# Mutating a minibinder against a bacterial tRNA methyltransferase

The target was a bacterial tRNA (cytidine(34)-2'-O)-methyltransferase.

Target sequence: MFHLALYHPEIPPNTGNIGRLCLGIGAALHVVHPIAFSMSDKAVRRAGLDYWKHVTIMEHDNEEAFWSWAHGRRVHLYSTHGKHPYTCCKYQKGDVLLFGRETLGLPKALIAEKSAWRIPFTGPIRSLNLSNAVSVVAYEALQQIQPALFTEEP

Starting minibinder: MTLAKKVLERLEKYEDIVENGNLEAAEEAAKDAWKLFYEYVEETDDDDLDYDEFMEVGFLLEDIMAAAARKEKEEGVNSFEDLLEAIQQ

A model of the two together, with the target as the first chain:
């Protein structure tokens, strides 16, 4: 198990869709407040379908509470401004993958302090949709942590 | 034409305004896009909802909000996050 954490998520359908991903891969979803909607929001539940009620969700009252919980854990940050590609990160069970706001990403001060990984893309876009970005990174982590899922059956 | 497709066509017009307009126009279009999204949520029953169309609407809303936020930041205005929060109330 590893953790997918959203820093101040802004678009409810993304949160719900990421919850579905978490259930599918055995990850826990974390939401770092403040945000402008609740985990009972209709748009969140619709994106999560029937899966939403089964998602393991941890809500942190603020950034300080999140970092207090994360103390002693390996936390990986993701940003379009990251120095190294996400595939260079070595993922381990229990790791925390932290993603930024849909609009503005992670705070620059946080990235400067802790560094961040990048998801490369070659086309003329500024960034991937948050739920797509989370899925791409989560499956790289899953492949490293549970490689048996990705081997050929005899 | 489905309700989702009508909503997408209207959001595309807001997206054009955000991309091409001044800051005041972009902020207004972002407000209108958010309002339209929640009208769509209110008008659809869970049982009648097409998941793929719903997520497509959500993706376009994200693009609109992100574009408006970038325009505000580039112009040194720091009010978009407060605006988004207020719309949700």
């Amino acid at each position: 198990m590893f953790h997918l954490a959203l820093y101040h998520p802004e678009i409810p359908p993304n949160t719900g869709n990421i919850g579905r991903l978490c259930l599918g891969i055995g990850a826990a979803l974390h939401v770092v407040h403040p945000i402008a909607f609740s985990m009972s929001d209709k748009a969140v539940r619709r994106a999560g379908l029937d899966y939403w009620k089964h998602v393991t969700i941890m809500e942190h009252d603020n950034e300080e509470a999140f970092w207090s919980w994360a103390h002693g854990r390996r936390v990986h940050l993701y940003s379009t401004h990251g120095k190294h590609p996400y595939t260079c990160c070595k993922y381990q069970k229990g790791d925390v993958l932290l993603f930024g706001r849909e609009t503005l990403g992670l705070p620059k001060a946080l990235i400067a302090e802790k560094s961040a990984w990048r998801i490369p893309f070659t086309g003329p876009i500024r960034s991937l949709n948050l739920s797509n970005a989370v899925s791409v990174v989560a499956y790289e982590a899953l492949q490293q942590i549970q490689p048996a899922l990705f081997t050929e059956e005899p | 034409m489905t309700l989702a497709k009508k909503v997408l066509e209207r959001l595309e017009k807001y997206e054009d305004i955000v991309e091409n307009g001044n800051l005041e126009a972009a902020e207004e279009a972002a407000k209108d896009a958010w309002k339209l999204f929640y009208e769509y949520v209110e008008e659809t029953d869970d049982d009648d909802l097409d998941y793929d169309e719903f997520m497509e609407v959500g993706f376009l809303l994200e693009d609109i909000m992100a574009a408006a936020a970038r325009k505000e930041k580039e112009e040194g205005v720091n009010s978009f996050e407060d605006l988004l929060e207020a719309i949700q109330q």

All structures and outcomes here were computed predictions, and none was confirmed by experiment.

## Helices 3 and 4 near the target's Asn129 and Arg101

Round 1 combined p.Glu62Met and p.Ala69Pro in the binder's helix 3. Glu62 had hydrogen-bonded to the target's Asn14 and Asn129 and rested against its Ile11 and Glu102, while Ala69 met its Thr103. The variant was expected to be a much weaker binder than the parent sequence, meaning the best design so far. No reliable complex emerged. Methionine cannot replace those hydrogen bonds and proline disrupts helices, so either could have been responsible.

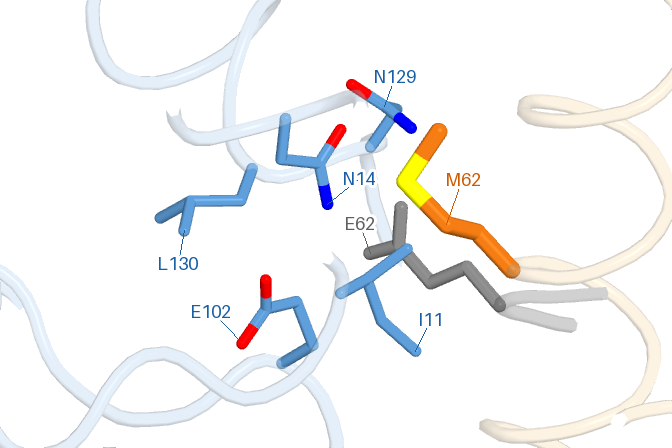
The p.Glu62Met site, with the old side chain gray, the new one orange, and target residues, including Ile11, Asn14, Glu102 and Asn129, blue. These views use one predicted model apiece and draw its polar contacts as dashes; only those that persist from model to model count as bonds in the text.

Round 2 paired p.Phe59Tyr in helix 3 with p.Glu81Lys in helix 4. Phe59 had lain against the target's Asn129, and Glu81 formed a salt bridge with its Arg101. Much weaker binding was predicted, with no dependable placement of the binder. Putting a positive charge opposite an arginine was the obvious suspect, although the tyrosine was not tested separately.

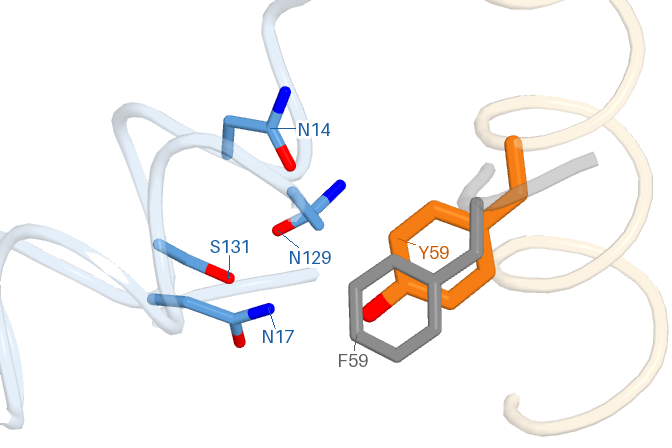
The p.Phe59Tyr site beside target Asn14, Asn17, Asn129 and Ser131.

In round 3, p.Glu81Leu alone replaced the acidic partner of the target's Arg101. This variant was also expected to be a far weaker binder, and its position on the target was uncertain. Leucine brings no repelling charge, so simply losing the salt bridge appeared to be costly.

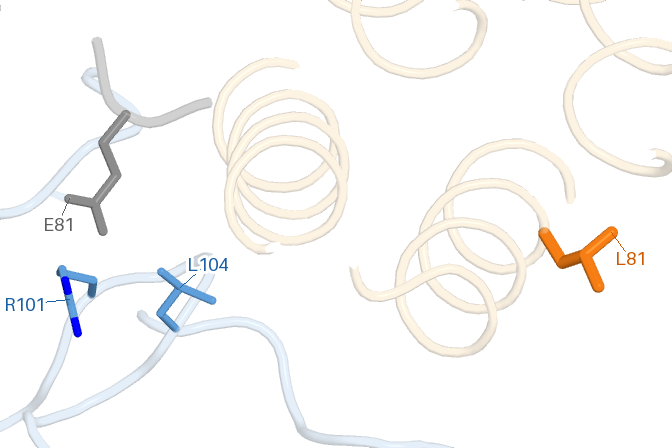
The p.Glu81Leu variant laid onto the parent's pose, near target Arg101 and Leu104.

Round 4 made p.Glu62Gln, at the residue that hydrogen-bonded to the target's Asn14 and Asn129. Expected binding was essentially unchanged, and the parent sequence stayed. Glutamine kept the hydrogen bonds and the contacts with the target's Ile11 and Glu102, and also leaned against its Asn129. The site apparently needed a polar group at this reach more than it needed a charge.

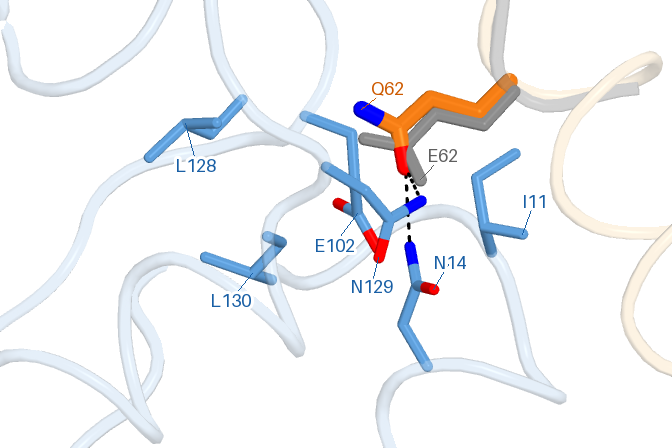
The p.Glu62Gln site among target Ile11, Asn14, Glu102 and Asn129.

Round 5 changed helix 4 with p.Glu81Arg and p.Gln88Glu. The old residues had paired with the target's Arg101 and touched its Ala36, respectively. The pair was expected to make a much weaker binder, and it yielded no trustworthy complex. The effect at 88 could not be separated, but the result matched the earlier losses of the acid at 81.

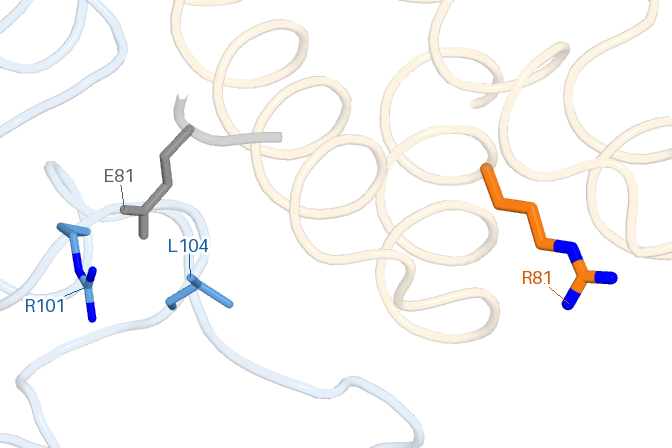
The p.Glu81Arg substitution with target Arg101 and Leu104, the variant laid onto the parent's pose.

With p.Glu62Phe, round 6 put an aromatic ring in place of the glutamate held by the target's Asn14 and Asn129. Predicted binding fell steeply, and the binder found no convincing position. Since glutamine had been tolerated, the likely problem was a bulky, nonpolar group unable to satisfy the asparagine amides.

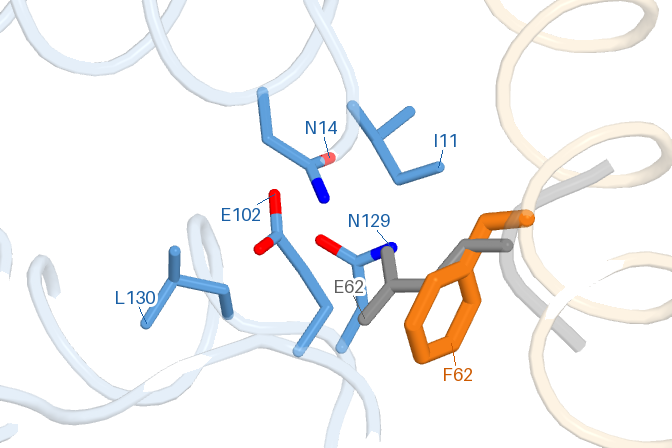
The p.Glu62Phe site with target Ile11, Asn14, Glu102 and Asn129.

## Helix 3 and its neighbors, from the target's Pro13 to Arg126

Round 7 introduced p.Phe54Ile in helix 3, where the binder's ring had nestled among the target's Pro13, Ala43, Arg46 and Ala47. A far weaker binder was expected, and no reliable arrangement was found. Hydrophobicity alone was seemingly insufficient: isoleucine is shorter and branched, and probably could not fill the space of a flat ring.

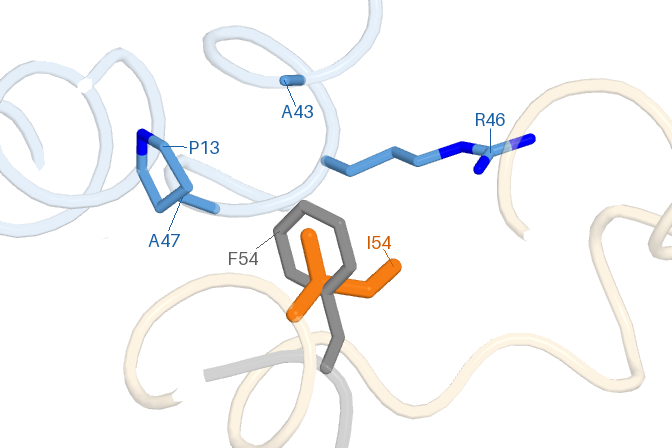
The p.Phe54Ile variant laid onto the parent's pose, with target Pro13, Ala43, Arg46 and Ala47.

Round 8 joined p.Phe54Gln, in that same hollow, to p.Phe80Lys in helix 4, where the old ring only grazed the target's Thr103. This too was expected to be a much weaker binder. Gln54 retained only the target's Arg46, and Lys80 made no lasting contact. The binder's Met55 also lost the target's Ala47, and its Ala69 lost Thr103. Removing the ring at 54 plausibly loosened the interface, though Lys80 may have contributed.

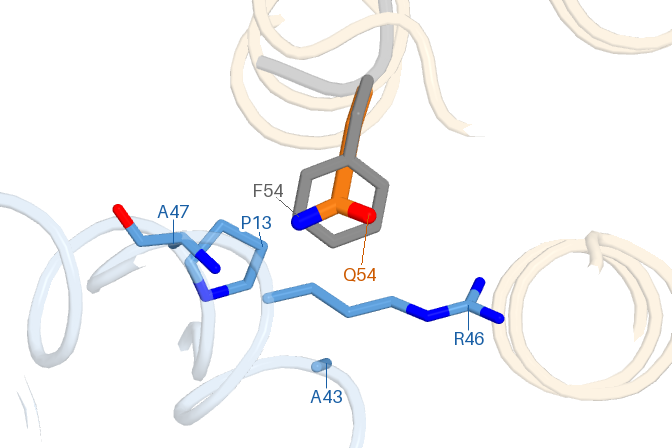
The p.Phe54Gln site with target Pro13, Ala43, Arg46 and Ala47.

In round 9, p.Arg70Gly removed a helix 3 side chain that lay against the target's Arg126, like charge beside like. The variant was expected to bind about as well as the parent sequence and was not kept. Glycine made no persistent contact, while the binder's Tyr51 gained a hydrogen bond to the backbone of target Ala47. Relief from repulsion may have offset the lost packing.

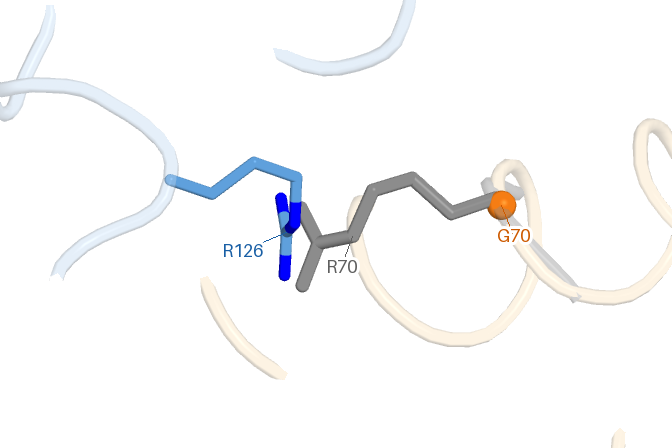
The p.Arg70Gly site opposite target Arg126.

Round 10 tested p.Tyr40Arg in helix 2 with p.Met65Tyr in helix 3. Tyr40 had only brushed the target's Arg46, whereas Met65 sat against its Ile11. The prediction was for a far weaker binder, without a credible bound position. Arg40 could have been repelled by the target's arginine, or the rigid tyrosine could have fitted poorly where flexible methionine had been.

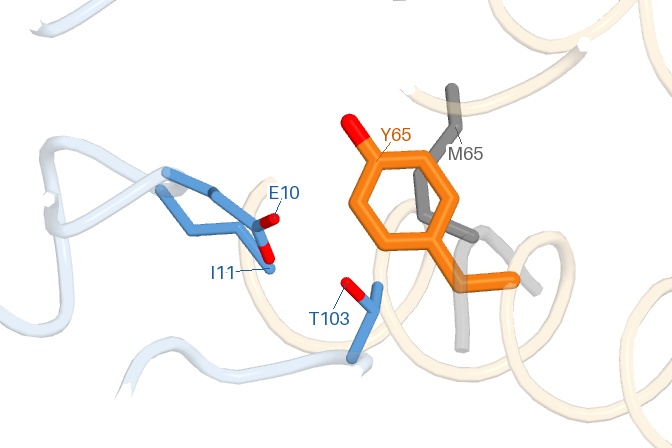
The p.Met65Tyr site near target Glu10, Ile11 and Thr103.

## The patch around the target's Ala43 and Ala47

Round 11 made p.Tyr51His in helix 3. The tyrosine had hydrogen-bonded to the target's Asn17 and covered its Ala47 and Leu49. The variant was expected to be a stronger binder and became the parent sequence. Histidine kept the nonpolar contacts but exchanged the Asn17 bond for one to the backbone of target Ala47. Tyrosine had reached that backbone in round 9 without an overall gain, so the smaller ring's fit may have mattered as well.

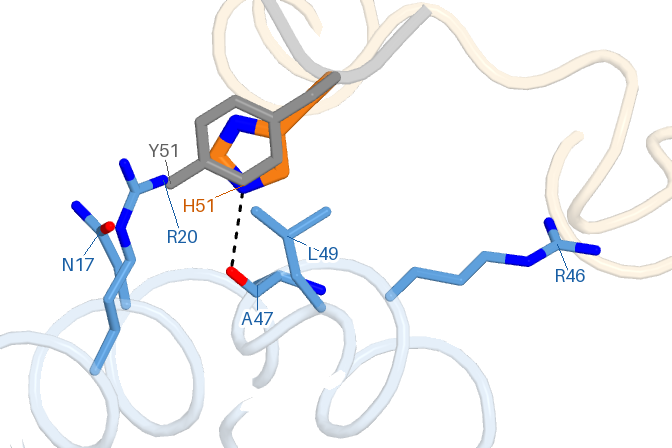
The p.Tyr51His site with target Asn17, Ala47 and Leu49.

Round 12 combined p.Glu42Ser in helix 2 with p.Phe54Tyr. Glu42 had formed a salt bridge with the target's Lys42, and Phe54 occupied the hollow between its Pro13, Ala43, Arg46 and Ala47. A stronger binder was again expected, and both mutations were carried forward. Ser42 hardly reached the lysine, but Tyr54 preserved the ring contacts and hydrogen-bonded to the backbone of target Ala43, which the binder's Val41 now also touched. Keeping the ring while adding a hydrogen bond was a plausible explanation, although neither mutation was isolated.

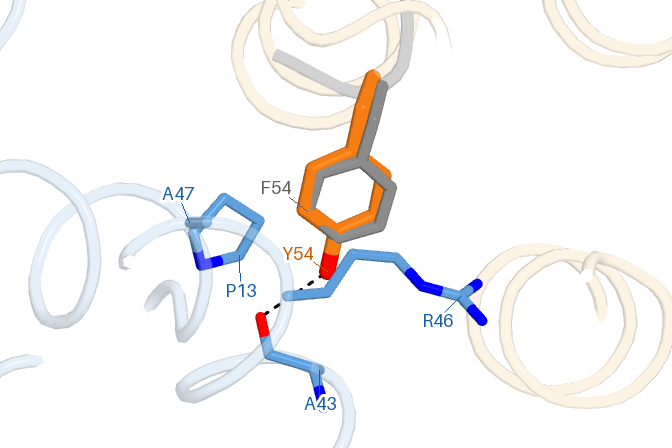
The p.Phe54Tyr site among target Pro13, Ala43, Arg46 and Ala47.

## Around the target's Ile11 and Thr103

Round 13 brought p.Leu61Gln and p.Met65Ala, replacing helix 3 residues that both pressed against the target's Ile11. Together they were expected to give a much weaker binder. Gln61 scarcely met Ile11, and Ala65 only skimmed the target's Thr103. The binder's Tyr54 also lost the packing against target Ala43, and its Phe80 slipped off Thr103. Stripping the nonpolar cover from Ile11 probably unsettled the wider interface, with each mutation's share unknown.

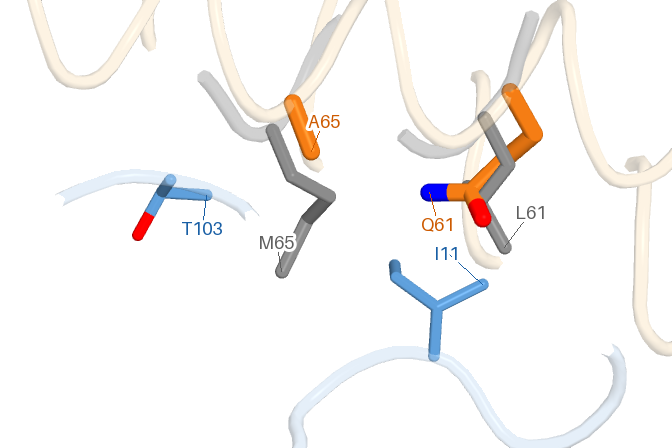
The p.Leu61Gln and p.Met65Ala sites beside target Ile11 and Thr103.

Round 14 used p.Phe80Trp to enlarge a helix 4 ring that, in this parent sequence, rested on the target's Thr103. Predicted binding hardly moved, and phenylalanine was retained. Tryptophan kept that contact, added a hydrogen bond to the threonine and reached the target's Leu104. The contacts did not explain why this brought no gain.

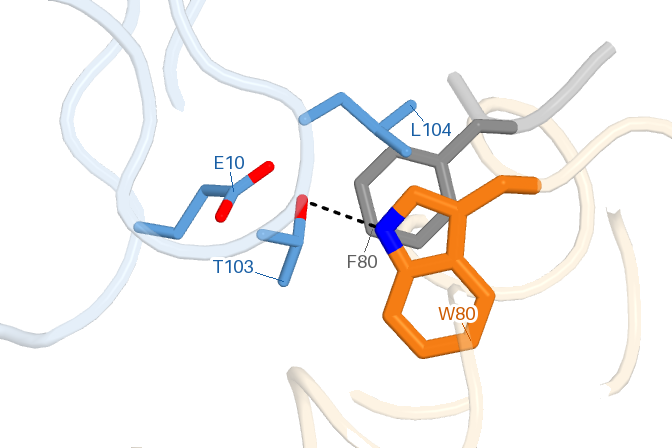
The p.Phe80Trp site with target Glu10, Thr103 and Leu104.

## Helix 2, the following loop and helix 4

In round 15, p.Phe37Tyr added a hydroxyl to the binder's helix 2 ring that lay against the target's Pro13 and Ala43. The result was expected to be a far weaker binder. Yet tyrosine kept these contacts, and the binder's Gln88 gained a hydrogen bond to the backbone of target Ala36. The contacts offered no explanation, though a hydroxyl buried without a partner was one possibility.

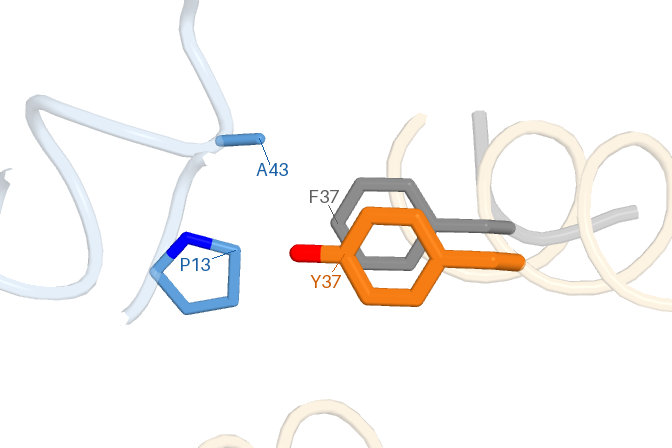
The p.Phe37Tyr site against target Pro13 and Ala43.

Round 16 paired p.Tyr38Arg in helix 2 with p.Glu81Asp. Tyr38 had hydrogen-bonded to the target's Asp41 and touched both it and Ala43, while Glu81 bridged to the target's Arg101. This combination was expected to be a stronger binder and became the new parent sequence. Arg38 formed a salt bridge with Asp41, the shorter Asp81 kept the one with Arg101, and the binder's Phe37 gained contact with target Pro12. Complementary charges at both sites probably helped, but neither mutation could be credited alone.

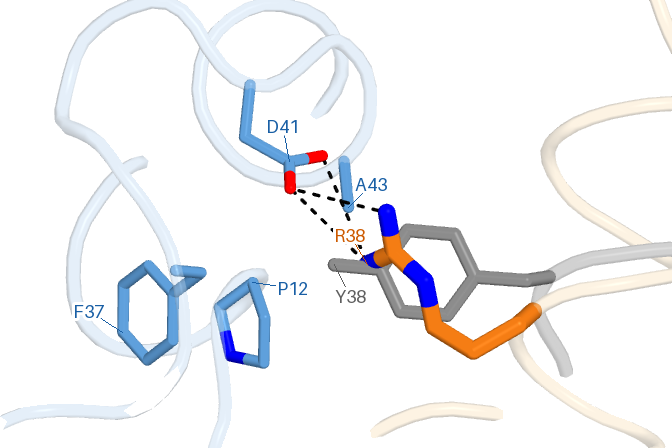
The p.Tyr38Arg site with target Pro12, Phe37, Asp41 and Ala43.

Round 17 placed p.Thr44Leu in the loop after helix 2. Thr44 had made backbone hydrogen bonds with the target's Lys42 and Arg46, plus a side-chain bond to that arginine. The variant was expected to be neither a stronger nor a weaker binder, and was set aside. Leucine kept the backbone bond to Arg46 and lay against it, but both it and the binder's Val41 lacked the backbone bonds to target Lys42. New packing may have balanced the lost polar contacts.

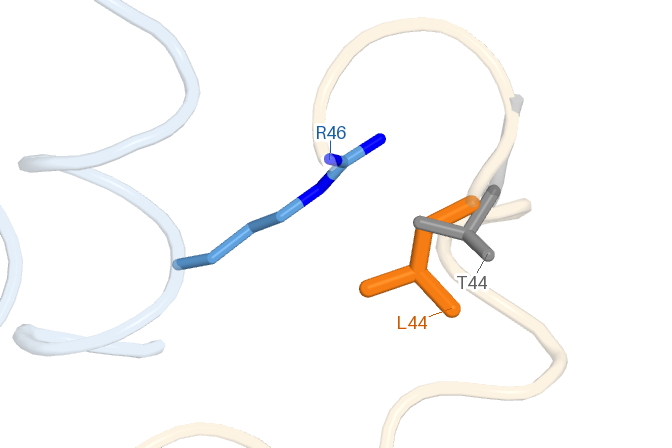
The p.Thr44Leu site beside target Arg46.

Round 18 made p.Leu84Tyr in helix 4, where leucine had leaned on the target's Glu10. A weaker binder was expected, so the parent sequence stood. Tyrosine touched the same glutamate and gained no hydrogen bond. Its extra bulk may have been awkward, but the contacts did not show why.

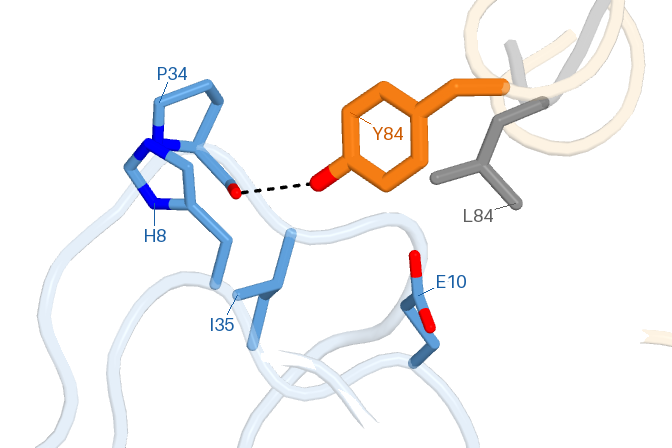
The p.Leu84Tyr site near target His8, Glu10, Pro34 and Ile35.

## What the target favored

The best design came from round 16 and carried p.Tyr38Arg, p.Glu42Ser, p.Tyr51His, p.Phe54Tyr and p.Glu81Asp. It was expected to be a much stronger binder than the starting design, with a confidently modelled interface.

Final minibinder: MTLAKKVLERLEKYEDIVENGNLEAAEEAAKDAWKLFREYVSETDDDDLDHDEYMEVGFLLEDIMAAAARKEKEEGVNSFDDLLEAIQQ

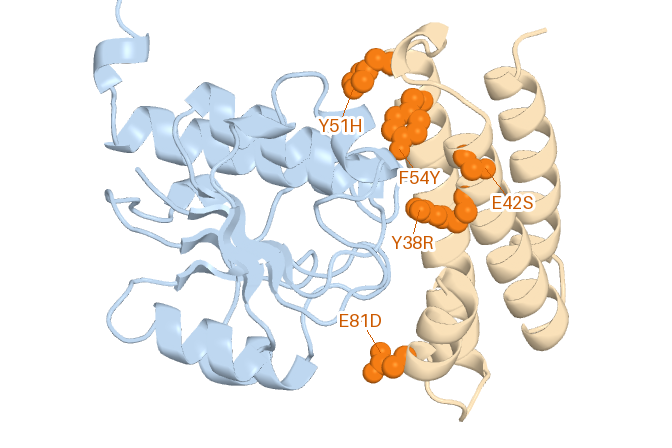
The final complex, with the target pale blue, the binder pale orange and side chains that differ from the start as orange spheres.

The predictions favored aromatic residues on the target's Pro13, Ala43 and Ala47 surface: phenylalanine at binder position 37, histidine at 51, and a ring at 54, where the best design used tyrosine to reach the target's backbone. They also favored keeping the nonpolar Leu61 and Met65 over the target's Ile11, although these were only changed alongside other residues.

Among polar contacts, they favored glutamate or glutamine at binder position 62, facing the target's Asn14 and Asn129, and an acid at 81, facing its Arg101. Arginine at 38 complemented the target's Asp41 in the best design. Binder positions 44, 70 and 80 each tolerated a substitution without predicted benefit.

The changes to avoid, on these predictions, were a nonpolar residue at 62, loss of the acid at 81, loss of the ring at 54, and tyrosine at 37 or, less severely, at 84.